A binder for this site on a YwqK family antitoxin from Planctomycetota faced a mixed chemical problem. Aromatic and aliphatic side chains lay among charged groups and exposed backbone, so covering the oily patches risked burying polar atoms without partners.

The target sequence was: MDAKWLDRDRIDTEIRTVDFSTLIYDHDFGIYCCHGEPFTGVSCGRHADGKLQSIVHHAEGQITGVSVAWYPNGQIKHYSEMHSDTLHGLHMEWANDGTKSTEQRYRRGELLTA

The starting antibody Fv was: VH: EVQLQQSGPVLVKPGASVKISCKASGYTRRRNIMHWVRQSNGKSLEWIGRIDAGNGETSYKHNFKDKASLTVDKSSSTAYMELHSLTSEDSAVYYCARNELSYWGQGTTLTVSS VL: QAVVTQESALTTSPGETVTLTCRSSTGLIIYLYGANWVQEKPDHLFTGLIAGSRTRIPGVPARFSGSLIGDKAALTITGAQTEDEAIYFCALHVNKKSVFGGGTKLTVL

The predicted pose of the binder on its target:
């Protein structure tokens, strides 16, 4: 995992996003759309204080790439590598105090053995 | 406008196999996922698995991997679930549901009785 | 593995706003994977209400809305009606698999 994802404020400055609430979910296709087209780009969610809650990379309306979430205190909560709405690559989780609780690797949604 | 018609109720003995059908009308051509779900004793829903009618790809809940086999017949717009090695614990109402659980079949009652 | 938790029962009155919640036991972020809401009325009548956490299925009354609140998915009924008395299931989708919650029995008195 690139260490930059630990720094929520740097990510908010460096990555252009759209608010996740502006995307329209097409329930027949199972994809996220922007202006009637499958979305490619980065969406975000925000805590009540306006700080990043999450960022999600999309390609052609599916979740593909890095997805990250942070606790309200700025501590990283989740890091996931995704392909076509499915875990593919590294998946990590932390507790609110910064203690790492999970480090796993997936291939096409299946957990690889350590 | 989407309608899902399931096959009728089934009474079988333990050890038997059964095949339940779910015929779709008003089918879209973009994405066609069929989920299978059961409801035992009137309350909880249990997701069994799903099939992508376009490419035949399946995904199952772990404990149903050897119990259920999902197939589709594209020419008739019909999905099938075969249940194997039935026991009285498999007695339930079985449902098909389309895409994002948007549209549901009427249910198929399966009774496994000695 | 993942357990989806919902309130077992809620009671409301006609005209009130009520919110049902749905949470995953694994700590997965619901907005990554989306949540679906399904209504069960008497005689096993199942109707999809919400897909992708927030999108109302065509034909569903406008009083039903879906949202994400913190780490929970929420179904809000604004101005509950007596016909809304039903069981409401949440389903979470993760890695091409789905997990149902235990359902919330909503009583409208």
């Amino acid at each position: 995992m690139d260490a930059k994802w630990l720094d929520r404020d740097r990510i908010d400055t460096e990555i252009r996003t759209v608010d996740f609430s502006t995307l329209i979910y097409d329930h027949d296709f199972g994809i996220y759309c922007c202006h009637g087209e499958p979305f490619t780009g980065v969406s975000c969610g925000r805590h009540a204080d306006g700080k990043l809650q999450s960022i999600v990379h999309h390609a052609e309306g599916q979740i593909t790439g890095v997805s990250v979430a942070w606790y309200p205190n700025g501590q990283i909560k989740h890091y996931s590598e995704m392909h076509s709405d499915t875990l593919h690559g590294l998946h990590m989780e932390w507790a609110n105090d910064g203690t790492k609780s999970t480090e796993q690797r997936y291939r096409r949604g299946e957990l690889l053995t350590a | 406008e989407v309608q899902l018609q399931q096959s009728g109720p089934v009474l079988v003995k333990p050890g038997a196999s059964v095949k339940i059908s779910c015929k779709a009308s008003g089918y879209t051509r973009r994405r066609n996922i069929m989920h299978w779900v059961r409801q035992s004793n009137g309350k909880s829903l249990e997701w069994i698995g799903r099939i992508d009618a376009g490419n035949g790809e399946t995904s199952y809940k772990h404990n149903f991997k050897d119990k259920a086999s999902l197939t589709v017949d594209k020419s008739s717009s019909t999905a099938y679930m075969e249940l194997h090695s039935l026991t009285s614990e498999d007695s339930a109402v079985y449902y098909c549901a389309r895409n994002e659980l948007s549209y549901w079949g009427q249910g198929t009652t399966l009774t496994v009785s000695s | 593995q993942a357990v989806v938790t919902q309130e077992s029962a809620l009671t409301t009155s006609p005209g009130e706003t009520v919110t049902l919640t749905c949470r995953s036991s694994t700590g997965l972020i619901i907005y990554l994977y989306g949540a679906n809401w399904v209504q069960e009325k008497p005689d096993h009548l199942f109707t999809g209400l919400i897909a992708g956490s927030r999108t109302r299925i065509p034909g569903v009354p406008a009083r039903f809305s879906g949202s994400l609140i913190g780490d929970k998915a929420a179904l809000t009924i604004t101005g509950a009606q007596t016909e809304d008395e039903a069981i409401y299931f949440c389903a979470l989708h993760v890695n091409k698999k789905s997990v149902f919650g235990g359902g919330t029995k909503l009583t409208v008195l």

H: and L: mark the antibody's heavy and light chains, each numbered sequentially, and residues without a prefix belong to the target. All structures and changes in binding were computed, and none was measured.

The starting design served as the current lead when L:Thr55Ser was tried. This CDR-L2 threonine hydrogen-bonded to the backbone of Tyr25. The swap was predicted to be tolerated, with no clear change. Serine kept the bond and lay against Tyr25, suggesting that the methyl group was dispensable.

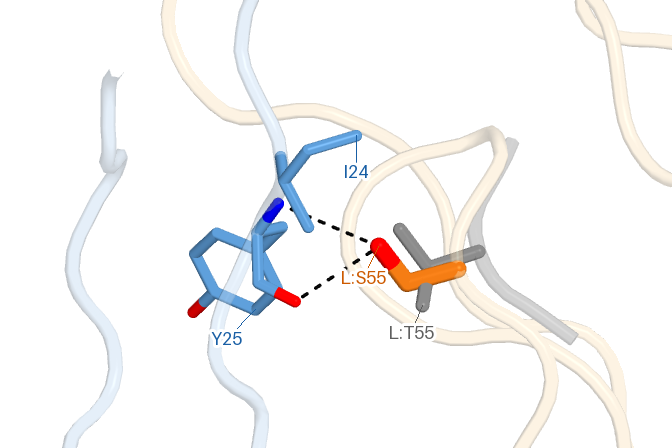
L:Thr55Ser is shown near Ile24 and Tyr25, with the old side chain gray, the new one orange and target residues blue. The close-ups each come from a single predicted structure, whose polar contacts are dashed; the discussion ignores those that don't recur across predictions.

H:Arg30Ser shortened a CDR-H1 residue that rested on Phe29. The prediction was neutral. Serine still touched the ring, so arginine's length and charge probably added little.

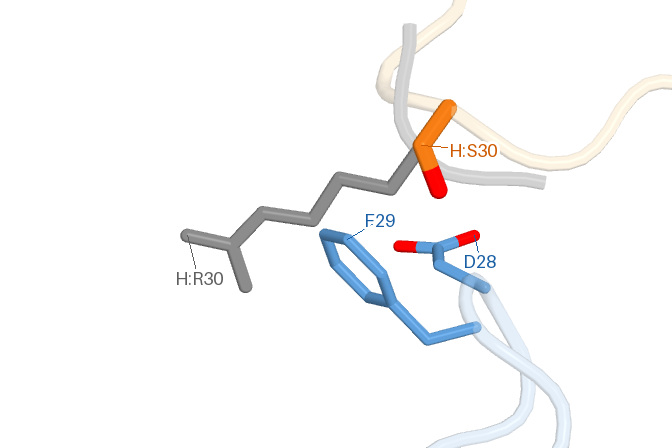
H:Arg30Ser is shown beside Asp28 and Phe29.

Another mutant paired H:Arg30Ser with L:Leu32Lys, replacing a CDR-L1 leucine that contacted Ser67. It was predicted to be severely damaging, and no reliable binding geometry emerged. Because the heavy-chain swap had been harmless alone, suspicion fell on the lysine, which plausibly brought a charge into largely nonpolar surroundings.

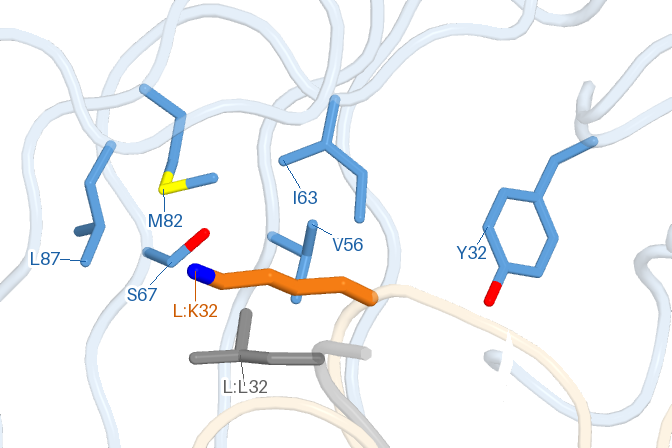
L:Leu32Lys is shown among Val56, Ile63, Ser67 and Met82.

In CDR-L3, L:Asn95Ser replaced a residue that hydrogen-bonded to the Leu87 backbone and lay against Leu87 and Gly109. This mutant was predicted to be tolerated, leaving the lead unchanged. Serine preserved the bond and touched Thr86, while L:Leu32 reached His78 and L:Lys97 formed a salt bridge with Glu110. A smaller polar group apparently sufficed.

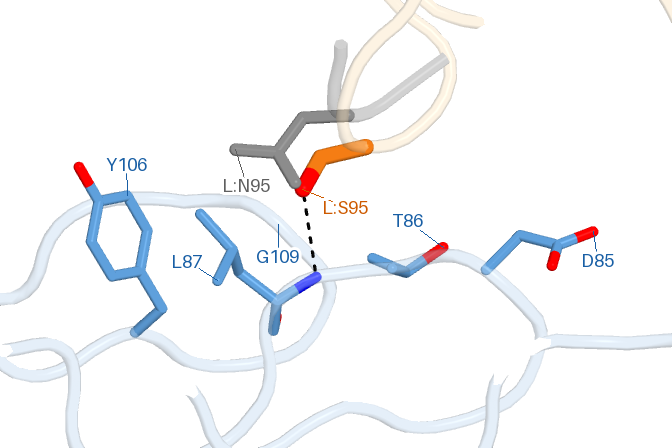
L:Asn95Ser is shown with Thr86, Leu87 and Gly109.

L:Gly27Tyr put a ring on a CDR-L1 position that had only grazed Lys77. Predicted binding stayed about level. Tyrosine leaned on Glu93, but H:Asn99 lost a hydrogen bond to Asp28, and the changes may have cancelled.

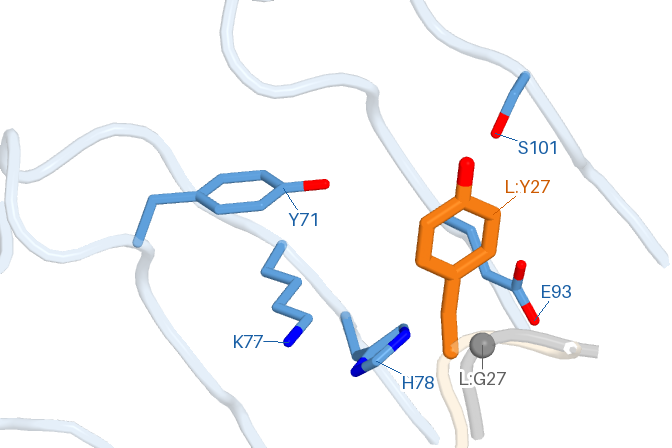
L:Gly27Tyr is shown near Lys77, His78 and Glu93.

L:Gly34Lys altered a CDR-L1 residue with no lasting target contact. The swap was predicted to be advantageous, and this mutant became the current lead. Lysine ran along Tyr25, hydrogen-bonded to the Gly30 backbone and formed a salt bridge with Asp85. L:Ile29 also reached Ser67 and Val68, and L:Tyr31 reached Phe20, although H:Asn99 lost a bond to Asp28. Lysine probably suited the space because its hydrocarbon stem could cover a ring while its charged tip found oxygen partners.

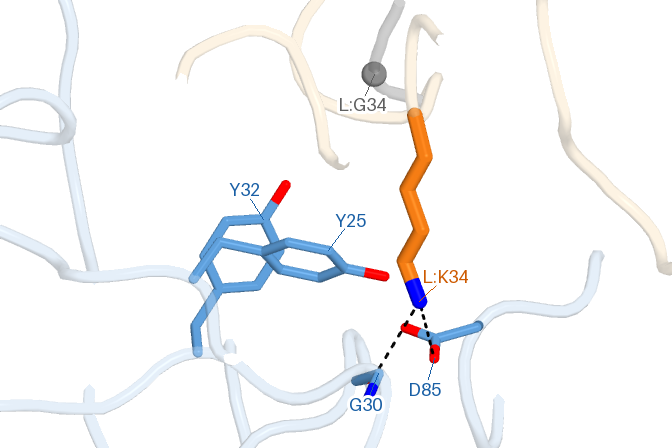
L:Gly34Lys is shown with Tyr25, Gly30 and Asp85.

H:Ser102Asn and L:Arg54Tyr were then combined. The CDR-H3 serine had brushed His27, while the CDR-L2 arginine contacted Phe20 and Ser21 and hydrogen-bonded to the backbones of Phe20 and Leu23. The pair was predicted to be tolerated, without gain, and was not kept. Asparagine bonded to His27, and tyrosine retained the packing but not the backbone bonds. Either both swaps mattered little or they offset each other.

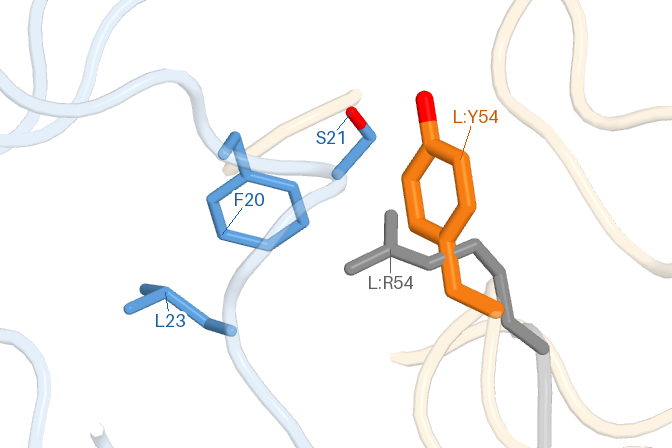
L:Arg54Tyr is shown beside Phe20, Ser21 and Leu23.

L:Tyr31Lys replaced a CDR-L1 ring lying against Phe20, Gly45 and Ser54. It was predicted to be advantageous and joined L:Lys34 in the current lead. The new lysine touched Phe20 and Val56 and hydrogen-bonded to Gln53 and Ser54, though L:Ile29 left Ser67 and Val68. The flexible chain seemed to serve both the oily and the polar parts of this patch better than the ring had.

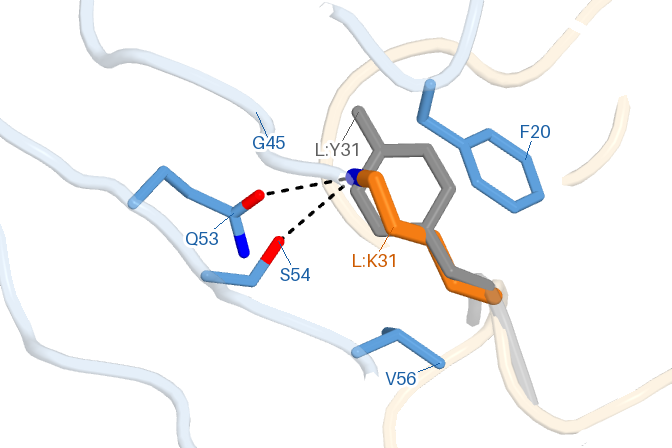
L:Tyr31Lys is shown among Phe20, Gln53, Ser54 and Val56.

L:Asn95Leu returned to the asparagine that bonded to the Leu87 backbone and touched Leu87 and Gly109. The mutant was predicted to be strongly damaging. Leucine nestled against Leu87 and Tyr106 but could not supply the hydrogen bond. Since serine had kept that bond at no evident cost, the backbone probably needed a polar partner.

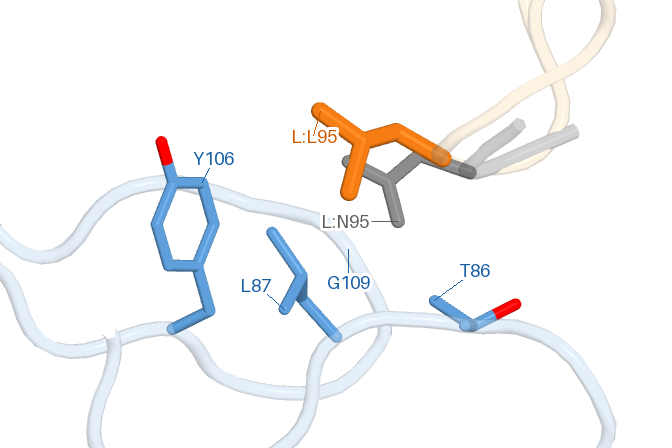
L:Asn95Leu is shown near Leu87, Tyr106 and Gly109.

In the current lead, L:Leu32 sat among Val56, Ile63, Ser67 and Met82. Swapping it in L:Leu32His was predicted to do heavy damage. Histidine touched and hydrogen-bonded to Ser67 but lost the nonpolar neighbours. L:Leu28 also left Leu87, and L:Lys31 lost its bond to Gln53. A flat, polar ring apparently fitted this pocket poorly.

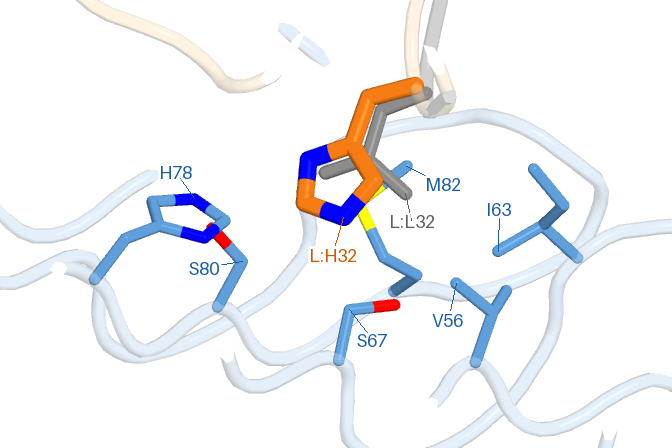
L:Leu32His is shown with Val56, Ile63, Ser67 and Met82.

L:Leu32Asn exchanged the same leucine, with the same neighbours, for an amide of similar size. This too was predicted to be very damaging. Asparagine made only a hydrogen bond to Ser67, and L:Ala51 lost contact with His27. Taken with lysine and histidine, the result implied that polar interactions could not repay the loss of hydrophobic burial here.

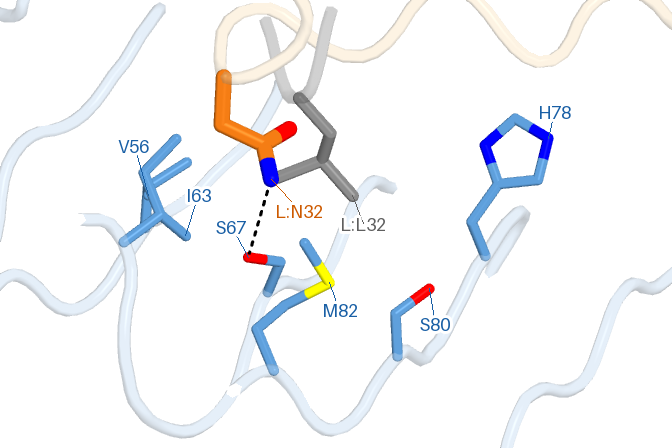
L:Leu32Asn is shown among Val56, Ile63, Ser67 and Met82.

L:Leu28Gly removed a CDR-L1 side chain that rested on Leu87. The swap was predicted to be damaging. Glycine scarcely reached His78, and although L:Ile29 regained Ser67 and Val68, Leu87 lost a hydrophobic partner. Added loop flexibility may also have cost something.

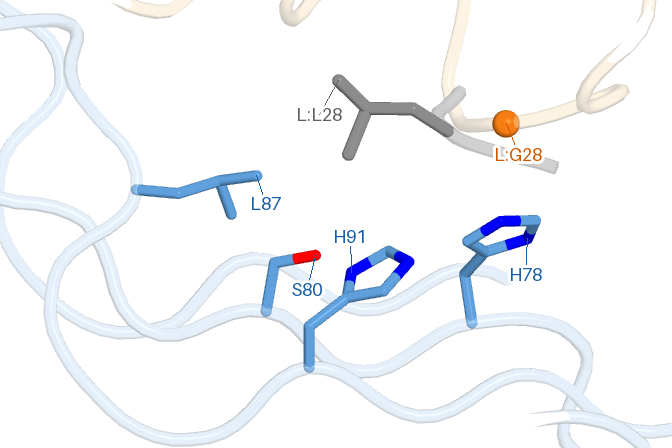
L:Leu28Gly is shown near His78 and Leu87.

L:Gly27Glu and L:Gly52Arg together replaced glycines at the fringe of contact, the former near His78 and Glu93, the latter in CDR-L2 near Tyr25 and Tyr32. The mutant was predicted to be severely damaging. Yet glutamate formed a salt bridge with Lys77 and a backbone-mediated bond with His78, while arginine contacted both tyrosines, bonded to Tyr25 and paired with Asp85. Meanwhile L:Lys31 lost Phe20 and Gln53, and H:Glu100 lost His27. The added bulk may have displaced better contacts, but neither swap could be blamed individually.

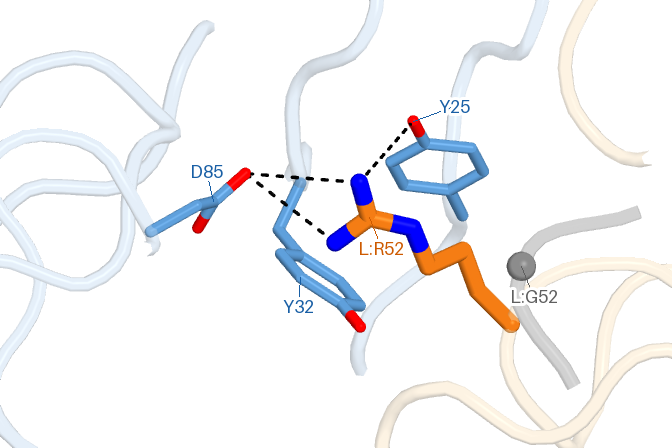
L:Gly52Arg is shown with Tyr25, Tyr32 and Asp85.

L:Leu28Ile was combined with L:Arg54Leu. The leucine had rested on Leu87, and the arginine had touched Phe20 and bonded to the backbones of Phe20 and Leu23. The pair was predicted to be advantageous, and both swaps entered the current lead. Isoleucine stayed on Leu87, while the new leucine lay against Phe20, Ser21 and Leu23. H:Ser102 and H:Tyr103 also engaged His27, and L:Lys34 settled against Asp85. Nonpolar packing may have outweighed the lost backbone bonds, though credit could not be divided between the swaps.

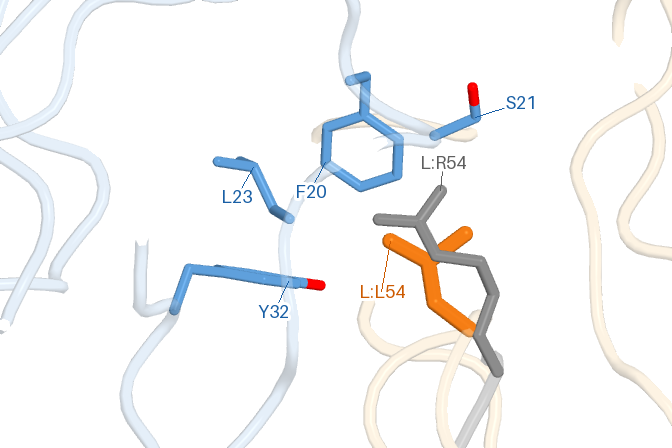
L:Arg54Leu is shown beside Phe20, Ser21 and Leu23.

L:Gly27Arg lengthened a residue that had been in faint contact with His78, His91 and Glu93. Here the swap was predicted to be damaging. Arginine lay against Glu93 without forming a salt bridge, and L:Asn95 lost its bond to the Gly109 backbone. Tyrosine had been tolerated in the starting design, so size alone seemed an unlikely cause, and a poorly paired charge may have contributed.

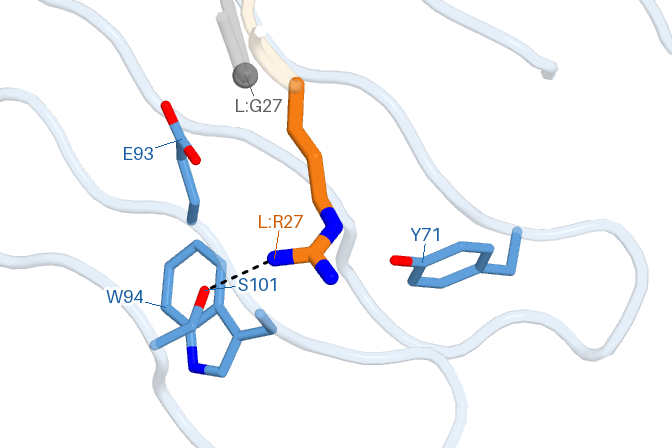
L:Gly27Arg is shown near Tyr71 and Glu93.

The best design overall carried L:Leu28Ile, L:Tyr31Lys, L:Gly34Lys and L:Arg54Leu, with an unchanged heavy chain. Its interface was modelled with confidence, and its predicted binding was far better than the start's.

Its sequence was: VH: EVQLQQSGPVLVKPGASVKISCKASGYTRRRNIMHWVRQSNGKSLEWIGRIDAGNGETSYKHNFKDKASLTVDKSSSTAYMELHSLTSEDSAVYYCARNELSYWGQGTTLTVSS VL: QAVVTQESALTTSPGETVTLTCRSSTGIIIKLYKANWVQEKPDHLFTGLIAGSLTRIPGVPARFSGSLIGDKAALTITGAQTEDEAIYFCALHVNKKSVFGGGTKLTVL

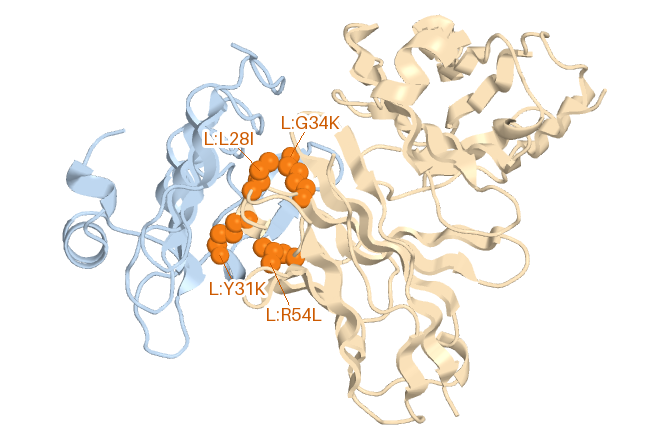
The final complex is shown with the target pale blue, the binder pale orange and the changed side chains as orange spheres.

The predictions favored an interface carried largely by CDR-L1. They favored leucine at L:32 against Val56, Ile63 and Met82, an aliphatic side chain at L:28 on Leu87, and lysines at L:31 and L:34, whose stems covered Phe20 and Tyr25 while their tips reached Ser54 and Asp85. Position L:95 suited a small hydrogen-bonding residue facing the Leu87 backbone. Leucine at L:54 was favored in company with L:Ile28. CDR-H3 supported these contacts at Tyr25 and His27, while H:30 and L:55 accepted serine.

The predictions argued against polar or charged residues at L:32, leucine at L:95, glycine at L:28, arginine at L:27, and charging L:27 and L:52 together. New hydrogen bonds and salt bridges did not guarantee a predicted gain, particularly when existing packing was lost to make them.